Fitting an antibody Fv to a SUI1 domain-containing protein from Oxymonadida

The most distinctive residue on this binding site is an arginine, a long, positively charged side chain with an acidic neighbour close by on the same helix. Around it lie a small nonpolar patch, a loop rich in exposed backbone, and several more acids. The target was a SUI1 domain-containing protein from Oxymonadida, and the binder was an antibody Fv, a heavy and a light variable domain. Structures and outcomes alike were computed, not measured: whether a mutation helped, hurt or left binding unchanged was itself a prediction.

Target sequence: MSTNIPGITQVDPFKSEIEETAAGADGLIHLRVQNRVGKKKVTTITGFNDMVNFDAVLKRLQKDFNCGGSIVDDKEFGRVLRVNGDFRDQLKKFLVDNGMVHENQIKIHVG

Starting antibody sequence: VH: DVQLQESGPGLVKPSQSLSLTCTVTGYSITDYGLWNWIRQFPGNELEWMGYINEFDMTSYNPSLKSRISITRDTSKNQFFLQLNPVTTEDTATYYCARADTKNYLFDYWGQGTLVTVSA VL: DIKMTQSPSLMSASPGEKVTMTCSASSSVNSIYWYQQKPRSSPKPWIYLTSNLASGVPARFSGSGSGTSYSLTISSMEAEDAATYYCQQYSYLRYTFGAGTKLEIK

Here is the predicted structure of the unmutated complex.
Amino acid sequence: MSTNIPGITQVDPFKSEIEETAAGADGLIHLRVQNRVGKKKVTTITGFNDMVNFDAVLKRLQKDFNCGGSIVDDKEFGRVLRVNGDFRDQLKKFLVDNGMVHENQIKIHVG
Amino acid sequence: DVQLQESGPGLVKPSQSLSLTCTVTGYSITDYGLWNWIRQFPGNELEWMGYINEFDMTSYNPSLKSRISITRDTSKNQFFLQLNPVTTEDTATYYCARADTKNYLFDYWGQGTLVTVSA
Amino acid sequence: DIKMTQSPSLMSASPGEKVTMTCSASSSVNSIYWYQQKPRSSPKPWIYLTSNLASGVPARFSGSGSGTSYSLTISSMEAEDAATYYCQQYSYLRYTFGAGTKLEIK
């Protein structure tokens, strides 16, 4: 039985990619789900580069996921995209498919 | 039918700017796609230059990053290449191409336009 | 910055021969793509995601490989297959092409 235990840090090739992607200074896009009133769920996307066309992204997400959503400014997280529902996996696929970030730049939060 | 067509000057002087237009018909550049510029040198080597997506997000070949700009005009269904400044080493056939966002295949190519950089 | 190395740069095959050409990546990639180009024409999509034939590509073509080592195979050479074949990868939001394999009939 083989196990993959990361032990030795190697040069990470995605570091040079962070400067040329939709991810901002931290190099990561964060996908979180929050519970709302009435067992409803909202998925938030944070960490976007300021140059991203947030309105166009939201409009496409609402169409493709058949959901509502909004853009809000948060004191802690900055510009936040929100979509109604739990779409963490679908959002990861959307961002990668549309050439916005590499998959290792996406962190899906479990709770 | 989706068609891409390159246009622009075929002769550019060294140290000046190269500007090319890709006109897209039969498909909206605001729909899914990566809208690319690719060039082919006289020795037939292909070099990917960069893309712009439907959200105005760009990705560029690092070797060109200080000289390249890709933009679009959605009202004319066109996207553009600007390379500034140029040298004789930029002499090539320039293609515009769409990449499919589901598999990243360059599924539609223009016919190409030869640009010669010469004094 | 993944470099793609194609081998051989030039090869010939008689009608009916099995043809195999290779494409090596400088580091592991998830998939590669192949394009066919004939003189005075733009490249045409040929194989995508390593093994899928693009629309209109004859069934005698196949692609295989993983990691750093990939190949394009023609099970039985036909004259119309004479062309230059380019492999390409997409990783980290960037594309790179190999230098091409020129395939001649005879």

Antibody residues carry the prefix H: or L: and are numbered straight along each chain; residues without a prefix belong to the target. The arginine is R60. In the starting model, H:E54 formed a salt bridge with it, the backbone of H:T30 hydrogen-bonded to it, and H:Y32 packed against it while hydrogen-bonding to D64. H:F55 filled the centre, against A56, V57, F94 and M100. The side chains of H:Y51 and H:N53 hydrogen-bonded to the backbone of G99 and N98. H:Y104 lay near V96 and D97, H:K65 paired with E20, and the light chain covered the edge around H102 through L:Y92, L:L93 and L:R94. Each design below changed the running best, which at first was this starting antibody.

The first design carried H:M57→V, in CDR-H2. Its predicted affinity was higher, and it became the running best. The methionine had packed on T21, A22 and M100; valine kept all three and added V52. Some contacts elsewhere were lost, including the salt bridge from L:R94 to E20. A likely reason for the gain is that a compact nonpolar side chain suits this small nonpolar patch.

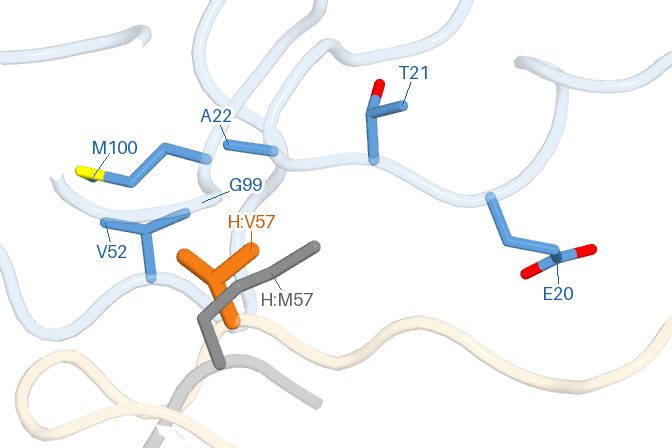
H:M57→V beside E20, T21, A22, V52, G99 and M100, with the old side chain in gray, the new one in orange and the target's residues in blue. Dashes in these pictures mark polar contacts in a single prediction; only those that persist from model to model count as bonds in the text.

The next design tested H:N53→H, also in CDR-H2. It ranked far worse, and the running best stayed as it was. The asparagine side chain had hydrogen-bonded to the backbone of N98. Histidine kept that bond, and also bonded to and packed on the N98 side chain. Nearby, H:Y51 lost its packing on G99. On paper the new residue touched more than the old one, so the contacts do not explain so large a drop.

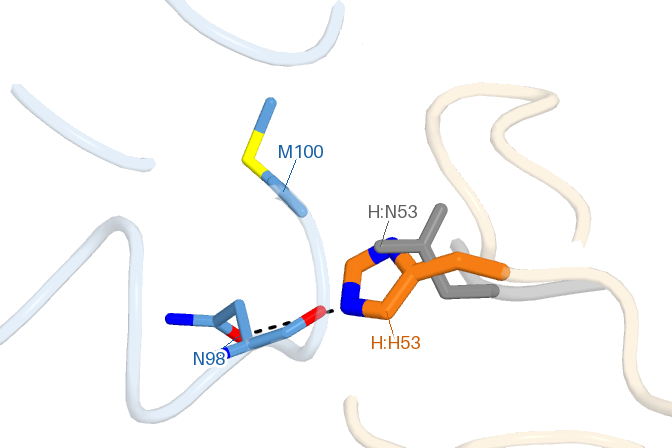
H:N53→H beside N98 and M100.

Another design combined H:L34→W + H:N53→D + H:S59→F + H:Y104→D. It was predicted to bind far more weakly and was set aside; the model found no pose it could trust, so there are no new contacts to read. Before the change, H:L34 only grazed N98 and G99, H:S59 only grazed E20, H:N53 bonded to the backbone of N98, and H:Y104 bonded to the backbone of D97. One plausible cost was an acid at H:104, facing the acid D97, but four mutations came together and none can be blamed alone.

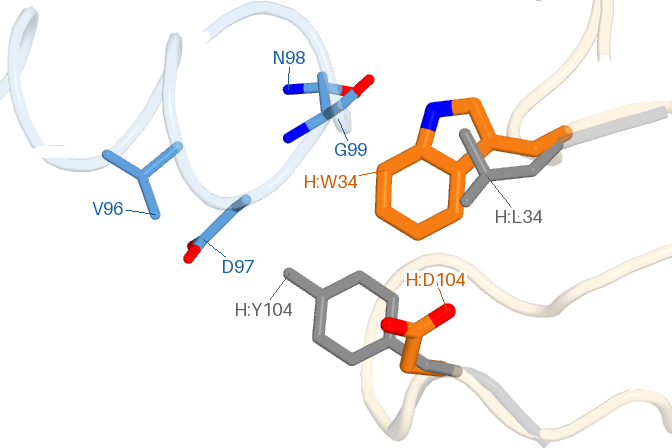
H:L34→W and H:Y104→D laid onto the earlier design's pose, near V96, D97, N98 and G99.

On the light chain, L:Y92→H in CDR-L3 came next. Predicted affinity was about the same, so the running best was kept. Tyrosine had packed on H102; histidine packed there too and added a hydrogen bond to it. The extra bond brought no visible gain, which suggests that this edge contact carried little weight.

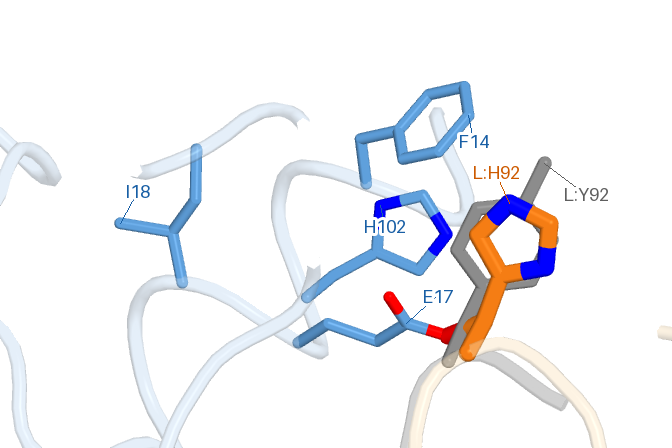
L:Y92→H near F14, E17, I18 and H102.

A broader design joined H:Y51→S + H:Y104→L + L:Y90→P + L:Y92→F. It ranked far worse and was not carried forward. The antibody settled in a shifted pose. H:Y51 had hydrogen-bonded to the backbone of G99 and packed on it, while serine held no steady contact. Leucine at H:104 lost the bond to the backbone of D97 and merely grazed I5. L:F92 left H102 for a light touch on D12 and I18, and L:P90 also only brushed I5. The backbone bond from H:T30 to R60 went as well. Losing two polar anchoring side chains in the heavy chain may have loosened the pose, though the design cannot separate their effects.

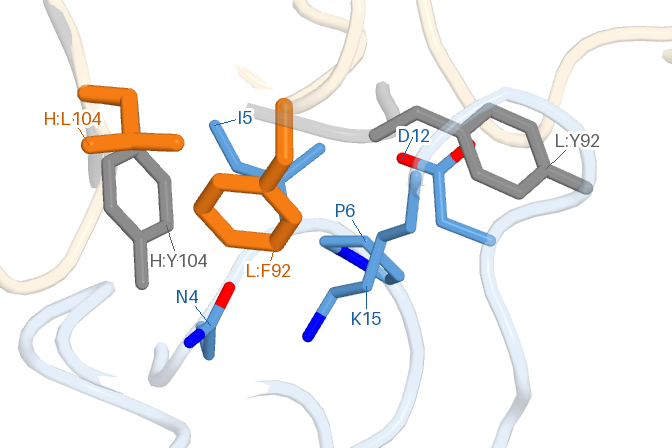
L:Y92→F and H:Y104→L, with the old binder laid onto the new pose, near N4, I5, P6, D12 and K15.

Position H:57 was revisited with H:V57→G. This design was predicted to bind far more weakly, and the running best did not change. Valine had packed on T21, A22, V52 and M100. Glycine has no side chain to fill that space, and no reliable pose was found. Since this was a single mutation, the drop can be assigned to it: the modelled complex seems to depend on a nonpolar side chain here.

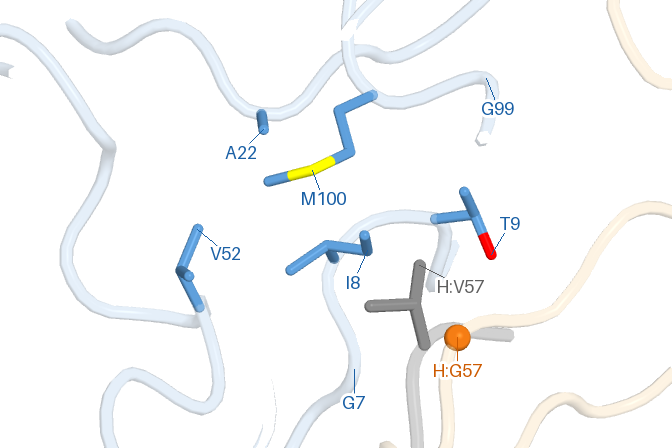
H:V57→G near G7, I8, T9, A22, V52, G99 and M100.

Four heavy-chain positions then changed at once: H:Y32→D + H:N53→Y + H:V57→E + H:T101→S. Predicted affinity fell far, the design was dropped, and again no dependable pose emerged. H:Y32 had packed on R60 and N98 and bonded to D64, H:N53 had held the backbone of N98, H:V57 had filled the nonpolar patch, and H:T101 had only brushed D97 and N98. Glutamate at H:57 would bring a charge to a patch that had held valine, a probable burden, but its share of the loss is unknown.

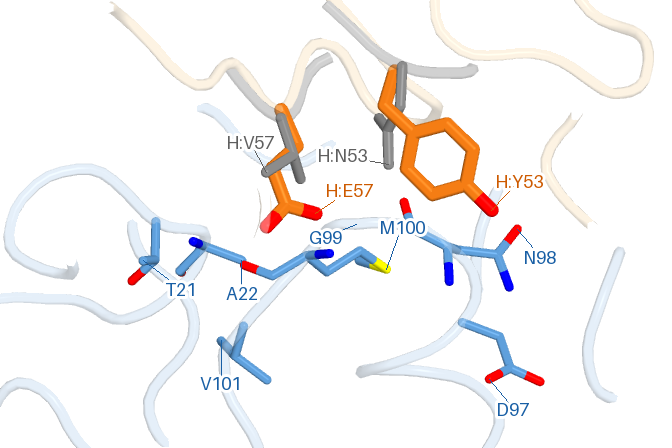
H:V57→E and H:N53→Y laid onto the earlier design's pose, near T21, A22, D97, N98, G99, M100 and V101.

In CDR-H1, H:T30→V was tried alone. It ranked about the same, leaving the running best in place. Both residues made the same contact, a hydrogen bond from the antibody's backbone to R60. Because the side chain took no part in it, exchanging a polar one for a nonpolar one of similar size probably had little to disturb.

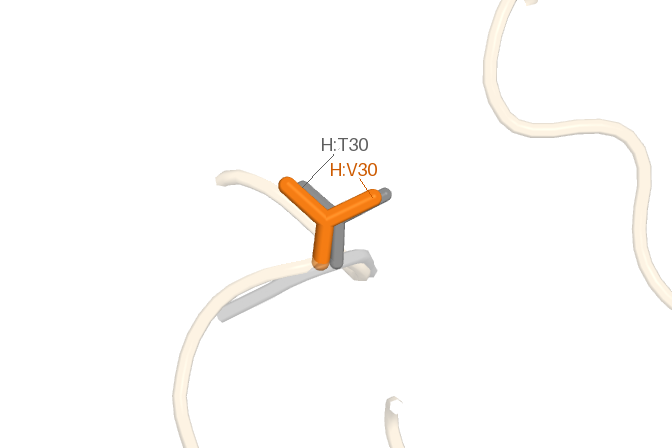
H:T30→V, with no target residue close enough to be drawn.

In CDR-H3, H:Y104→K followed. It was predicted to bind more tightly and became the running best. Both the tyrosine and the lysine side chains hydrogen-bonded to the backbone of D97, so the listed contact did not change. The likeliest difference is charge: lysine brings a positive group close to an acidic residue, although no salt bridge was modelled.

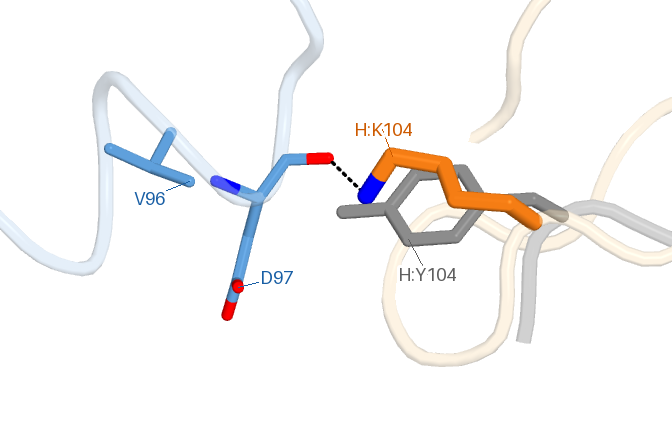
H:Y104→K beside V96 and D97.

A neighbouring position was tested with H:T101→E. This design ranked worse, and the running best was retained. Threonine had only grazed D97 and N98, and glutamate did the same. An acid beside D97 invites the thought of repulsion, but the contacts neither show it nor otherwise explain the drop.

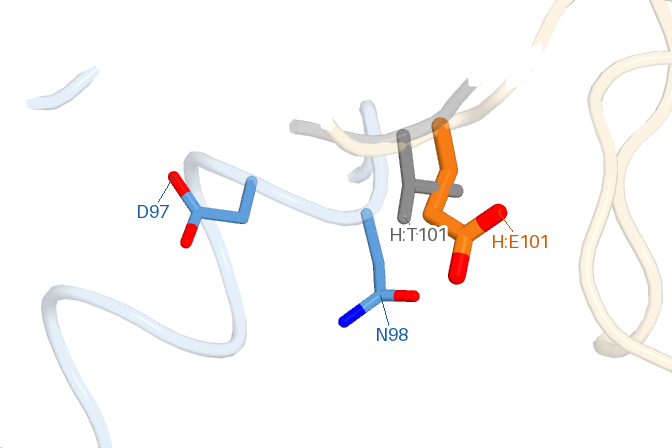
H:T101→E beside D97 and N98.

The same glutamate returned in company: H:T30→D + H:E54→P + H:T101→E + L:Y95→W. Predicted affinity rose, and all four mutations passed into the running best. Proline at H:54 gave up the salt bridge to R60 and only skimmed A56 and R60. The backbone of H:D30 kept its bond to R60, and the backbone of H:D31 gained one. H:E101 now packed on D97, H:L34 packed on N98, and H:Y32 lost its packing on N98. L:W95, like the tyrosine before it, had no steady contact with the target. The acid at H:30 may partly offset the lost negative charge near R60, but no single mutation can claim the gain.

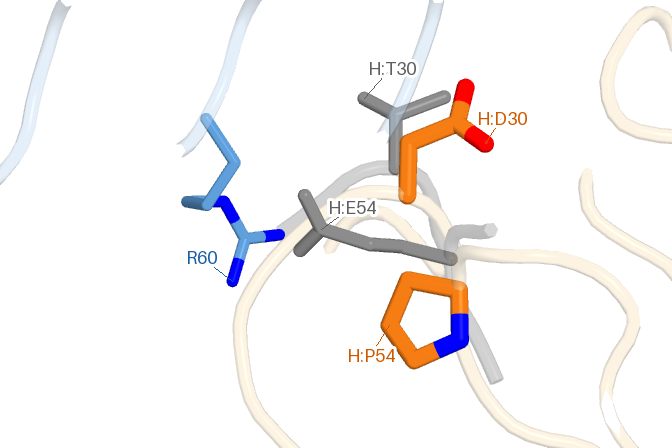
H:E54→P and H:T30→D near R60.

L:Y92→G then removed the light-chain ring altogether. The design was predicted to bind about as well as before, so the running best stood. Tyrosine had packed on H102; glycine barely reached E19 and H102. The salt bridge from H:K65 to E19 and the packing of L:R94 on E17 also disappeared. That so much could go without a predicted penalty suggests that the ring added little.

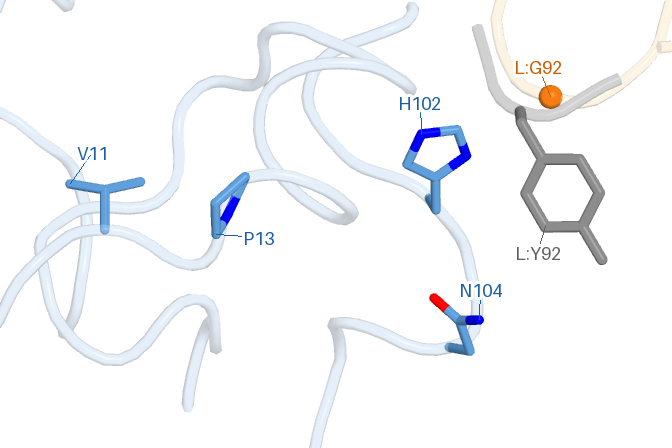
L:Y92→G near V11, P13, H102 and N104.

The next combination was H:D30→R + H:Y32→F + H:V57→L + H:S59→N. It ranked far worse and was rejected. The backbone at H:30 still bonded to R60, but the bond from H:D31 was lost. Phenylalanine lost the hydrogen bond to D64 and only lightly touched R60 and D64. Leucine packed on T21 and M100 but not A22, and H:N59 only grazed E20, as serine had. H:D56 also lost its bond to N53. Arginine at H:30 sets a positive charge near R60, a plausible source of repulsion, though the loss is shared among four mutations.

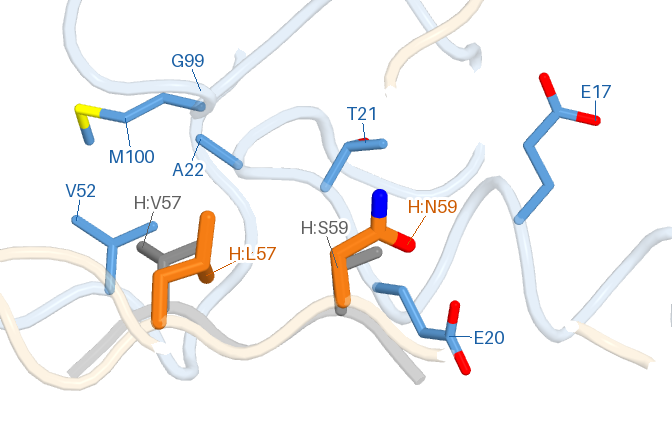
H:V57→L and H:S59→N near E17, E20, T21, A22, V52, G99 and M100.

At the tip of CDR-H3, H:E101→Q was tried by itself. Predicted affinity was about the same, and the running best was unchanged. Glutamine kept the packing on D97 and added a hydrogen bond to N98, while the salt bridge from H:K65 to E19 was lost. The negative charge at H:101 therefore seems to have mattered little in this setting.

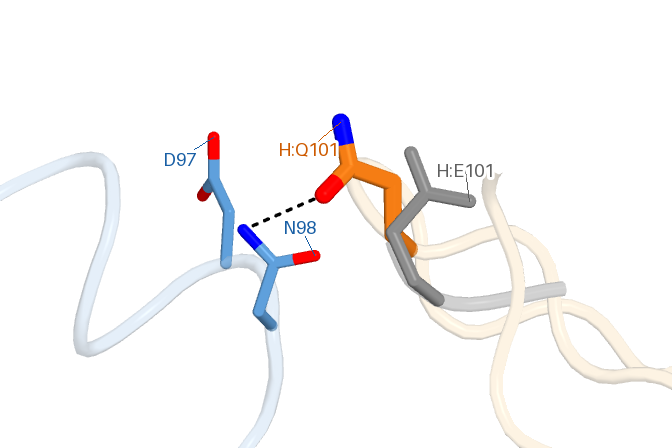
H:E101→Q beside D97 and N98.

H:D31→E lengthened an acid in CDR-H1. It ranked level with the running best and did not replace it. The backbone bond to R60 remained, and the longer side chain formed a salt bridge with K63, but the one between H:K65 and E19 was lost. One charged pair may simply have offset the other.

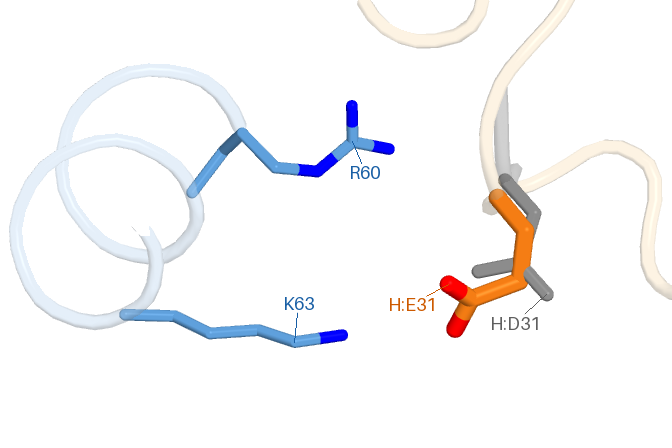
H:D31→E near R60 and K63.

The overall best was thus the design carrying H:T30→D + H:E54→P + H:M57→V + H:T101→E + H:Y104→K + L:Y95→W, predicted to bind far more tightly than the starting antibody.

Best antibody sequence: VH: DVQLQESGPGLVKPSQSLSLTCTVTGYSIDDYGLWNWIRQFPGNELEWMGYINPFDVTSYNPSLKSRISITRDTSKNQFFLQLNPVTTEDTATYYCARADEKNKLFDYWGQGTLVTVSA VL: DIKMTQSPSLMSASPGEKVTMTCSASSSVNSIYWYQQKPRSSPKPWIYLTSNLASGVPARFSGSGSGTSYSLTISSMEAEDAATYYCQQYSYLRWTFGAGTKLEIK

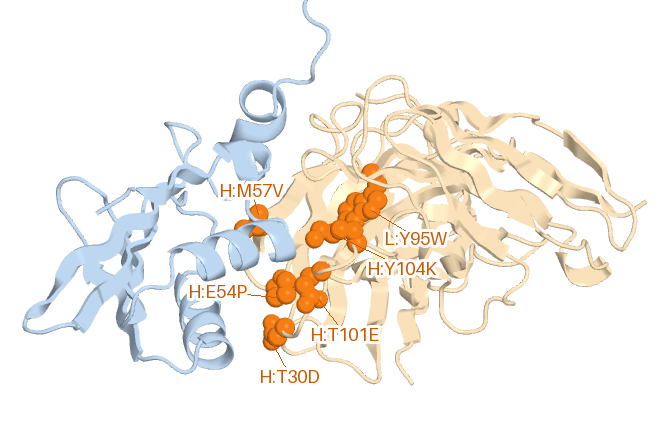
The whole final complex, with the target in pale blue, the binder in pale orange and the side chains that differ from the start as orange spheres.

What the predictions favored was a heavy chain that filled the nonpolar patch and held the exposed backbone of the loop. H:57 called for a compact nonpolar side chain: valine improved on methionine and glycine failed alone, while glutamate and leucine appeared only in losing combinations. H:53 was best left as asparagine, bonded to the backbone of N98; histidine failed alone, and aspartate and tyrosine failed in company. At H:104, lysine near D97 was favored over tyrosine, while aspartate and leucine were seen only in poor combinations.

Other lessons are looser. Around R60, backbone bonds from H:30 and H:31 recurred, and an acid at H:30 belonged to a winning set while arginine belonged to a losing one; neither was tested alone. Tyrosine at H:32 and H:51 made useful-looking contacts, and replacements came only in losing groups. H:F55 sat at the centre of the interface but was never changed, so its importance is inferred from contacts alone. H:101 depended on its surroundings, and L:92 tolerated histidine or glycine. The things to avoid, on this evidence, are emptying the patch at H:57 and replacing H:N53, even when the new residue appears to make more contacts.